# Editing a minibinder against an AlpA family regulator

The target, an AlpA family transcriptional regulator from Burkholderiaceae, or possibly one domain of it: MHPVISSLGTNLTDDRHLRPNAAAEYLGIGLSTLFKYAKYDPTFPKGIKLSTKCTVYSMRSLAEWVHSKRAA

The starting binder, an 89-residue minibinder: PNSSYKKELERIIDMFEDYYDDLQENGKMEDVIFEFFSSYSLEQLKNFLKAAEELIEEAKKEPKSERYKILVVAYEVLKKLIEEKEKSQ

In silico complex, binder last:
């Protein structure tokens, strides 16, 4: 990954967090497929638990994960 | 190497509990769970159904819990998938 901290754009520390349905939409997959990746793929980003019933995903982490699949 | 289907189903249900708010959203829990289990073989689904029966017996002590609610839906989904796969044979 090549970090971009420049006058061309916003600092890369800005990150959005997505609820699972929005994360699945961002990745272009179904929610059930996201759950299968979360369960069975050890490289899939770990969710951030906001409560016992709510987990969100860093959009940056999801993007990095997709890139890692292309490099594998 | 003797993982029980009961332990595996417990892990799947634990995961669904962690995402309960999103799973419940728009009343689509059944559809999401259906798609999740749809890729398993008929034999695997039958084993999961037996495991679900055991877990429901344990969870029914707290019938208002999210765990119990998820298990009931999962049980019905497993039955539906088994029926569908048997009809296509």
């Amino acid at each position: 990954m090549h970090p971009v901290i420049s006058s061309l754009g916003t600092n890369l520390t800005d990150d959005r967090h997505l609820r699972p349905n929005a994360a699945a939409e961002y990745l272009g997959i179904g929610l059930s497929t996201l759950f299968k990746y979360a369960k069975y793929d050890p490289t899939f980003p770990k969710g951030i638990k906001l409560s016992t019933k709510c987990t969100v995903y860093s959009m940056r982490s999801l993007a990095e994960w997709v890139h890692s699949k292309r490099a594998a | 190497p003797n993982s029980s289907y009961k332990k595996e189903l417990e892990r799947i249900i634990d995961m669904f509990e962690d995402y309960y708010d999103d799973l419940q959203e728009n009343g689509k829990m059944e559809d999401v769970i259906f798609e999740f289990f749809s890729s398993y073989s008929l034999e695997q689904l039958k084993n999961f159904l037996k495991a679900a029966e055991e877990l429901i017996e344990e969870a029914k002590k707290e019938p208002k819990s999210e765990r119990y609610k998820i298990l009931v839906v999962a049980y019905e989904v497993l039955k539906k998938l088994i029926e569908e796969k048997e009809k296509s044979q």

The target site combines a helical face (L31, S32, F35, K36, K39, Y40), a patch around R19 and P20, and a strand and loop region running from K49 to Y57. The binder meets it mainly with its first two helices. Every structure and binding effect here is computed, and none is measured.

Each design edits the reference, meaning the best design so far, and is compared with it. Edited positions always belong to the binder.

## The first two helices

Do I to L at position 12, D to T at 21, V to I at 32 and E to K at 35 strengthen binding?

Result: No, predicted binding gets weaker. In the reference, binder D21 makes a backbone hydrogen bond with target K53, and V32 rests against target L31, S32 and F35. The other two positions only graze the target. The edited binder cannot be placed reliably, so we cannot single out a cause.

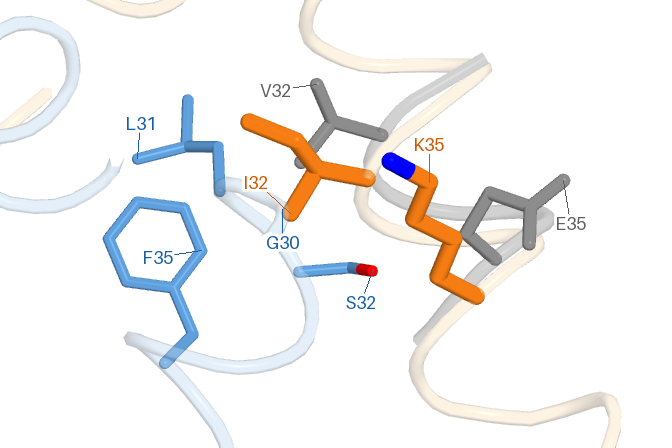
V to I at 32 and E to K at 35, overlaid on the earlier pose near target L31, S32 and F35, with old side chains gray, new ones orange and target residues blue. These views use one predicted model apiece and draw its polar contacts as dashes; some don't hold up in repeat predictions, and the text doesn't count them.

Would E to D at position 8, M to Q at 15, D to F at 18 and Y to F at 19 mature affinity?

Result: No, they erode predicted affinity. Binder E8 and D18 originally form salt bridges with target K39 and K49, M15 lies against target F35, and Y19 hydrogen-bonds to target Y57. The edits shorten one acid, remove the other, make position 15 polar and delete a hydroxyl. Any could matter, but the new pose is too uncertain to say.

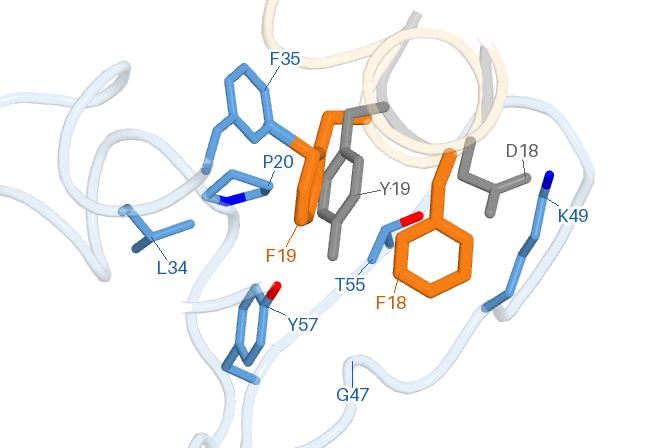
Y to F at 19 and D to F at 18, near target P20, F35, K49 and Y57.

How should we classify M to E at position 15, F to Q at 16, Y to L at 19 and S to T at 39: enhancing, neutral or detrimental?

Result: Detrimental, by prediction. Binder M15, F16 and Y19 all contact target F35, while S39 hydrogen-bonds to target K36. No dependable pose emerges, though polar residues at 15 and 16 plausibly make a poor cover for an aromatic ring.

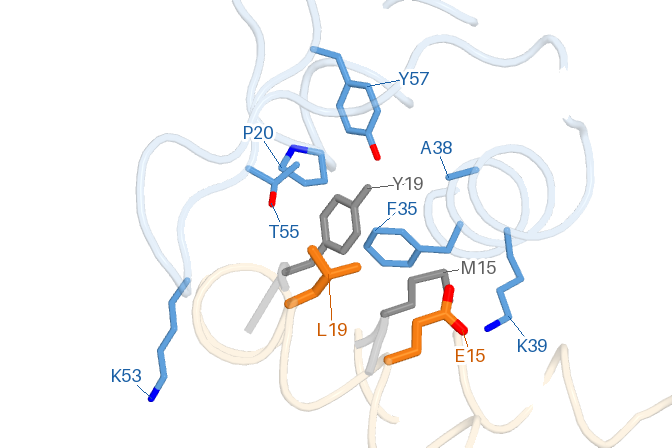
Y to L at 19 and M to E at 15, near target P20, F35 and K39.

Suppose we make only D to Y at position 22. Does the binder become poorer?

Result: Yes, it is expected to be poorer. Binder D22 sits against target R19 and P20 and forms a salt bridge with the arginine. Tyrosine is bulkier and uncharged, so crowding or the loss of that pairing may be responsible, although the new placement is unresolved.

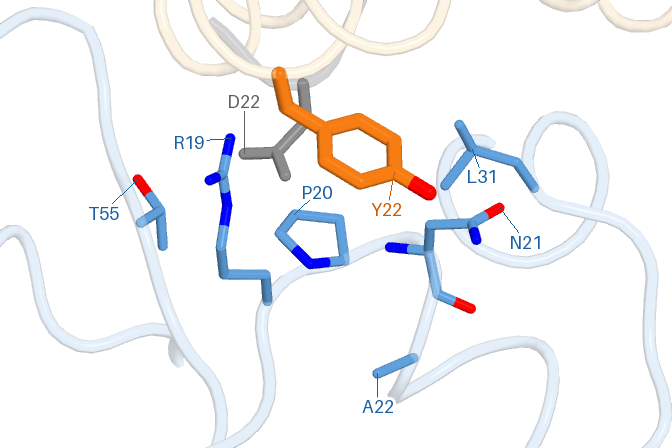
D to Y at 22, overlaid on the earlier pose near target R19, P20 and N21.

## Around target K39, K49 and S32

Do E to K at position 8, R to E at 11 and E to A at 35 weaken binding?

Result: No, predicted binding looks unaffected. Position 8 loses its salt bridge to target K39 and its hydrogen bond to target Y40, but the new binder E11 pairs with K39. One acid may be substituting for the other. Position 35 remains peripheral.

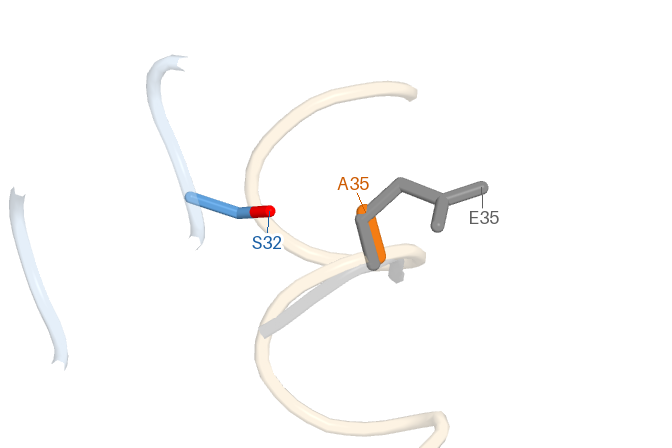
E to A at 35, beside target S32.

Does D to N at position 18 favour binding or disfavour it?

Result: Neither, the prediction suggests. Binder D18 pairs with target K49 and makes hydrogen bonds involving the backbone to target C54 and T55. Asparagine keeps the shape without the charge, so the salt bridge may contribute little, though the new contacts cannot be read with confidence.

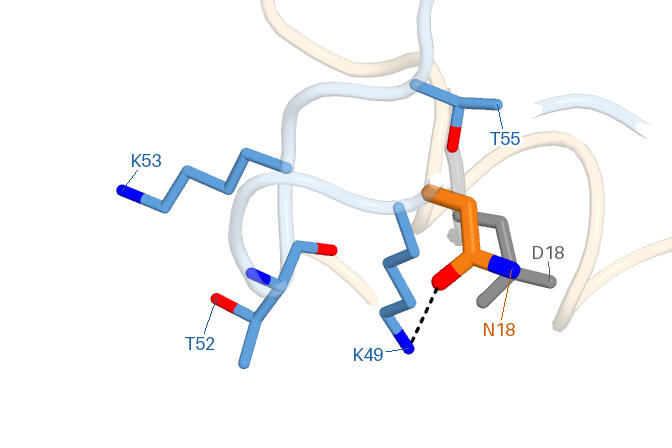
D to N at 18, near target K49, K53 and T55.

Does E to S at position 35 strengthen binding?

Result: No, computed binding stays about the same. Binder E35 only brushes target S32, so a small neutral residue probably has little to lose there. The new pose is uncertain.

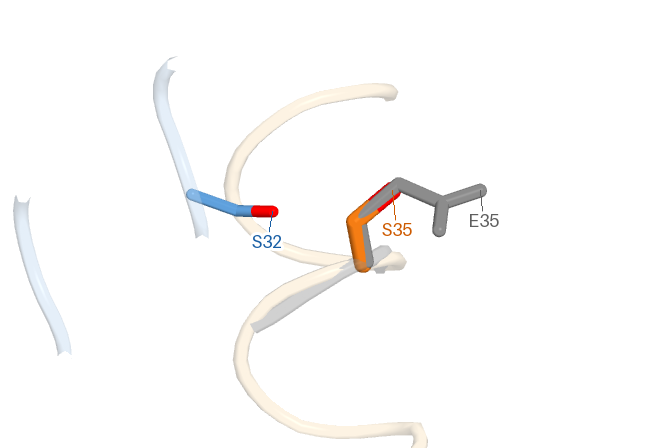
E to S at 35, beside target S32.

Would E to D at position 35 count as affinity-maturing?

Result: No, predicted affinity stays flat. Aspartate keeps the charge on a shorter side chain. The placement is again unreliable, but the outcome fits a marginal role for the contact with target S32. The starting binder is still the reference.

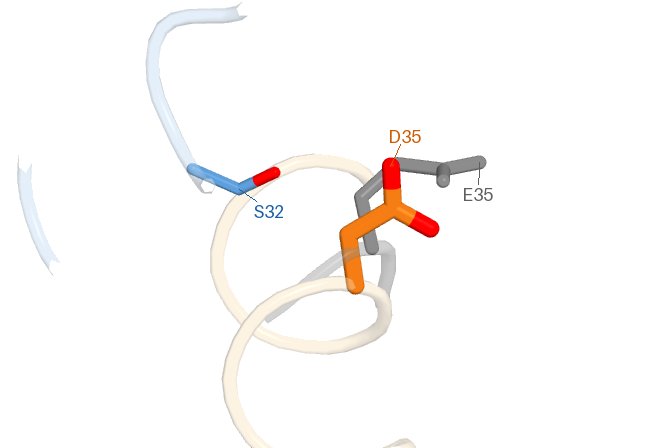
E to D at 35, beside target S32.

## Between target F35 and the strands

Is Y to N at position 19 enhancing, neutral or detrimental?

Result: Enhancing, by prediction, and this design becomes the reference. The tyrosine contacts target P20, F35, T55 and Y57 and hydrogen-bonds to Y57. Asparagine keeps P20 and F35 and hydrogen-bonds to T55 instead. Binder D18 also settles against target K49, and binder D22 gains hydrogen bonds to target N21.

A compact polar residue may let the helix seat better while still supplying a hydrogen bond. The earlier phenylalanine and leucine offer no such bond, though other edits accompanied them.

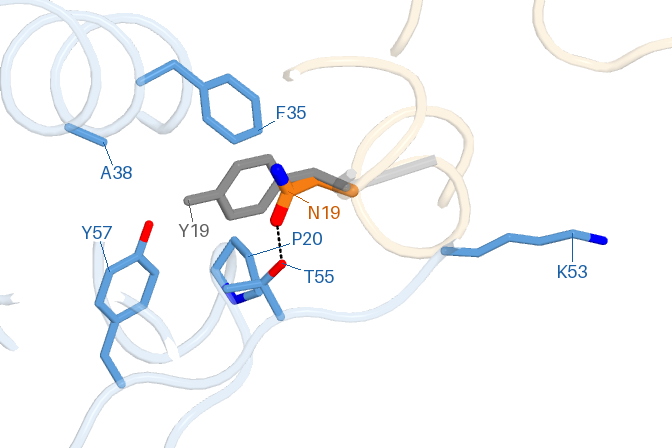
Y to N at 19, near target P20, F35, T55 and Y57.

Suppose we add M to I at position 15, F to A at 16 and E to Y at 17. Is this a poorer binder?

Result: Yes, a poorer one in the model. Binder M15 and F16 both cover target F35, whereas E17 only skims target T52 and K53. Alanine removes a ring, and isoleucine replaces a flexible chain with a branched one. Poorer cover for F35 is a reasonable guess, but there is no trustworthy pose to check.

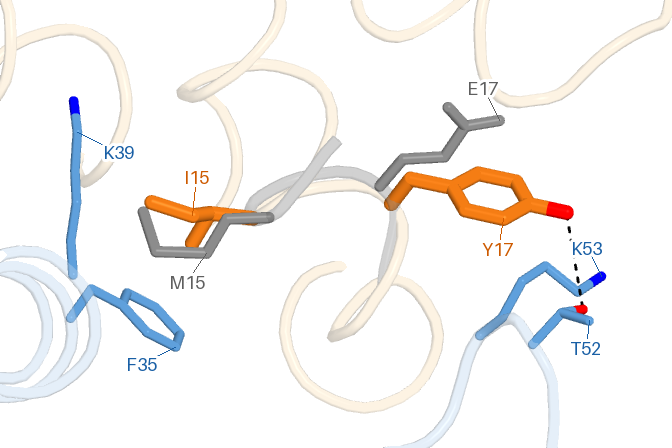
M to I at 15 and E to Y at 17, near target F35, K39, T52 and K53.

Do R to D at position 11, D to A at 18 and E to D at 35 weaken binding?

Result: No, they greatly strengthen predicted binding, giving a new reference. Binder A18 gives up the salt bridge to target K49 but keeps the backbone-mediated bonds to target C54 and T55. Positions 11 and 35 make only glancing contacts.

Alanine favours a helix, and an acid at 11 should suit nearby target K39 better than arginine does. Still, these contacts do not explain so large a gain. The edit at 35 is neutral alone on the starting binder, and neither of the others is isolated.

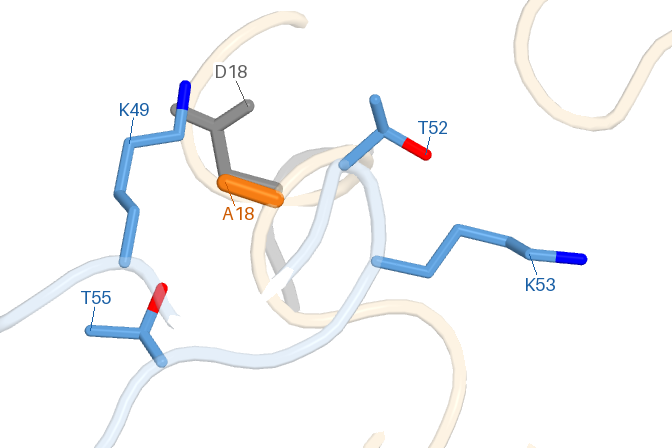
D to A at 18, near target K49, K53 and T55.

## Around target N21 and L31

Do N to T at position 26, V to T at 32, E to S at 66 and Y to F at 68 favour binding or disfavour it?

Result: They favour it in the prediction, and all four enter the reference. Binder T26 now touches target N21, while the unedited K28 hydrogen-bonds to N21 and lies against it and target L31. Binder T32, shaped much like valine, keeps target L31, S32 and F35. Position 68 stays off the interface.

There are losses too: position 66 gives up its salt bridge to target K53, binder M15 leaves target K39, and binder N19 and D22 lose a hydrogen bond to target T55 and N21, respectively. The new contacts around N21 may outweigh these, but no single edit can take the credit.

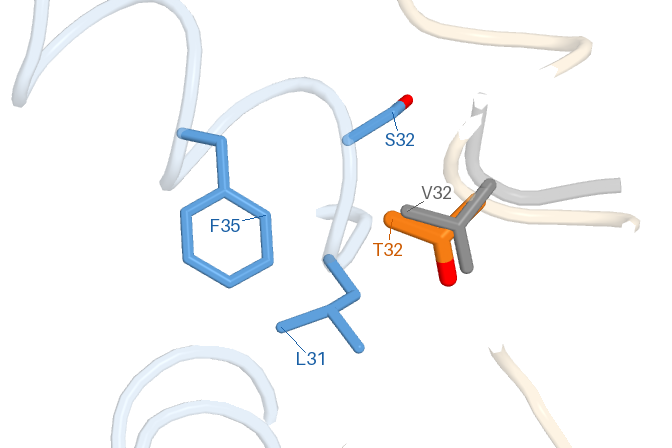
V to T at 32, against target L31, S32 and F35.

Does T to D at position 32 strengthen binding?

Result: No, predicted binding gets far weaker. Aspartate loses target F35 and scarcely reaches L31 and S32. Binder T26 and K28 also lose target N21, although D22 gains hydrogen bonds to it. A charge is probably costly on this largely nonpolar patch, where valine and threonine both offer a methyl group.

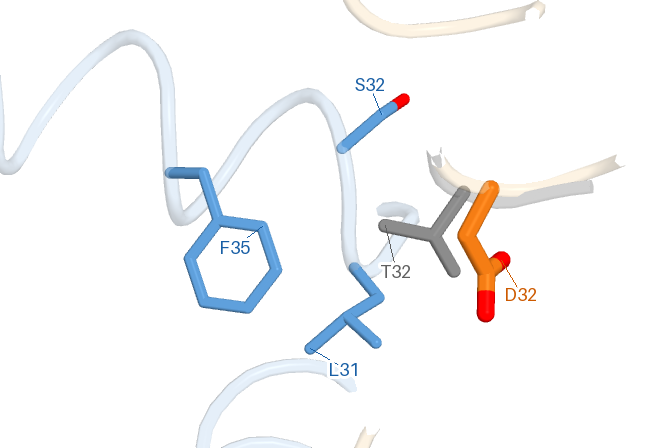
T to D at 32, near target L31, S32 and F35.

## The fourth helix and the N-terminus

Would R to K at position 67, K to E at 79 and S to A at 88 mature affinity?

Result: No, computed affinity stays flat. All three lie in the fourth helix, without lasting target contact before or after, which probably explains why even a charge reversal passes unnoticed.

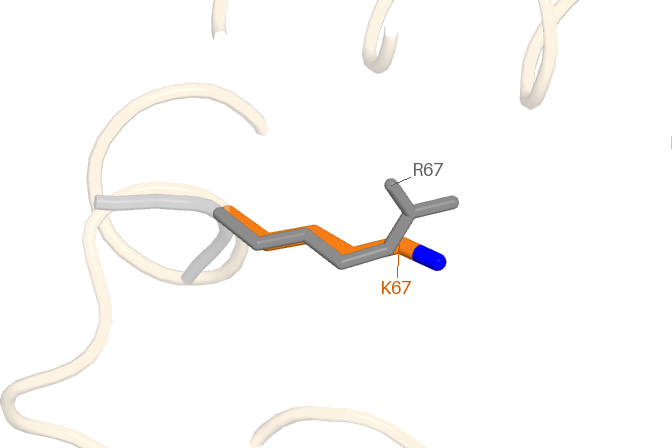
R to K at 67, with no target residue close enough to draw.

Where does S to E at position 3 fall: enhancing, neutral or detrimental?

Result: Neutral, by prediction. Neither residue engages the target from this N-terminal loop, so the added charge appears to have no partner.

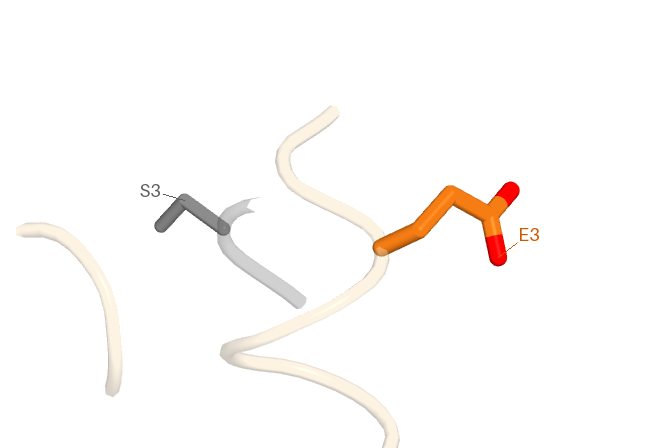
S to E at 3, with the old binder overlaid on the new pose and no target residue close enough to draw.

## The R19 patch and the helical face

Suppose we make E to I at position 17, D to F at 22, L to Y at 23 and E to K at 25. Does the binder become poorer?

Result: Yes, it is predicted to be far poorer. Both salt bridges to target R19, from binder D22 and E25, disappear, and the binder adopts a different pose. Its F22 now meets target S51 and T52, position 23 leaves target F35, and I17 and K25 find no stable partner. As with tyrosine at 22, losing acidic partners for R19 is a plausible cause.

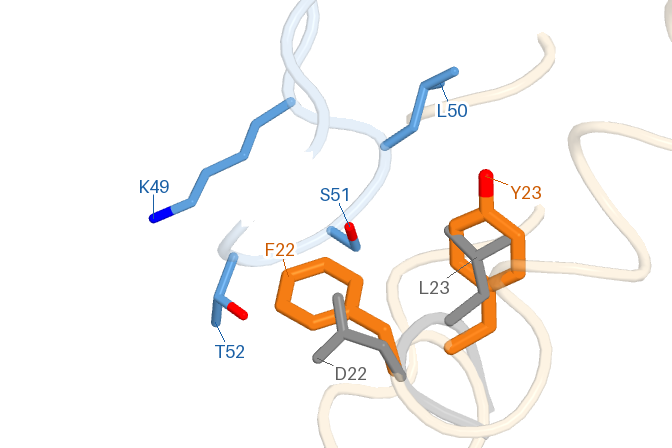
D to F at 22 and L to Y at 23, with the old binder overlaid on the new pose near target L50, S51 and T52.

Do L to I at position 23, D to Y at 35, F to Y at 36 and Y to Q at 40 weaken binding?

Result: Yes, in the model they do. Binder I23 and Y36 preserve their predecessors' contacts, and position 35 stays marginal. However, binder Q40 loses the hydrogen bond to target Y40, and binder K28 slips off target L31. Either loss could contribute.

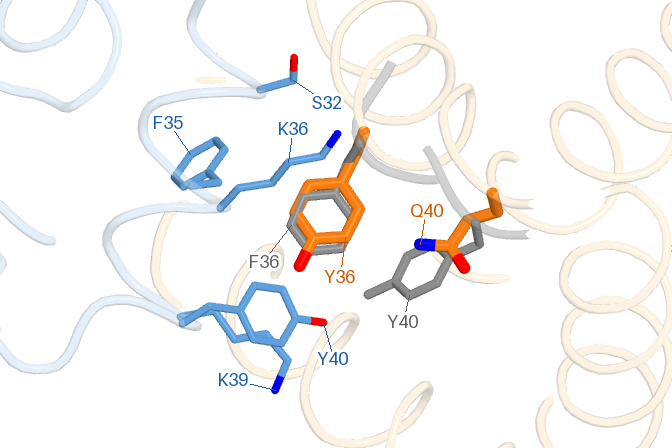
F to Y at 36 and Y to Q at 40, near target F35, K36 and Y40.

## What this target wants

The best design is the reference formed by the edits at 26, 32, 66 and 68. It also carries Y to N at 19, R to D at 11, D to A at 18 and E to D at 35. Its modelled interface is confident, and its predicted binding is far better than that of the starting binder.

Its sequence: PNSSYKKELEDIIDMFEANYDDLQETGKMEDTIFDFFSSYSLEQLKNFLKAAEELIEEAKKEPKSSRFKILVVAYEVLKKLIEEKEKSQ

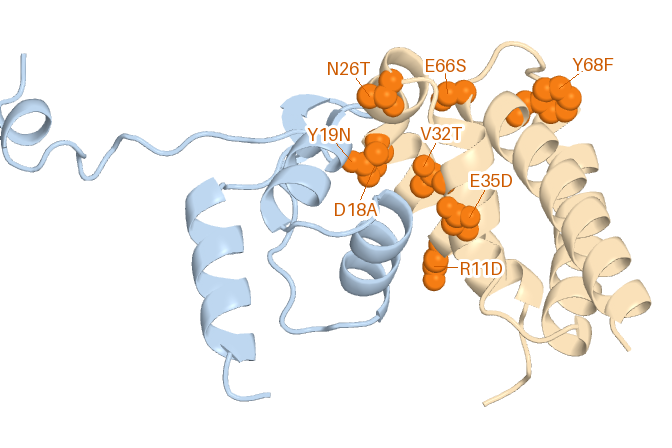
The final complex, with the target pale blue, the binder pale orange and side chains that differ from the start as orange spheres.

The predictions favour a mostly nonpolar cover for target F35, supplied by binder M15, F16, L23 and F36, with compact, uncharged residues at 19 and 32. They favour acids at 22 and 25 facing target R19, and an acid at 8 or 11 near target K39.

Binder positions 18, 20 and 21 hold target K53 to T55 largely through the backbone, and alanine suffices at 18. Binder T26 and K28 engage target N21, while S39 and Y40 hydrogen-bond to target K36 and Y40. Position 35 and the remote positions tested look tolerant.

The clearest things to avoid, on these predictions, are aspartate at 32 and an aromatic ring at 22. Grouped edits also caution against stripping nonpolar bulk from 15 and 16 or losing the tyrosine at 40.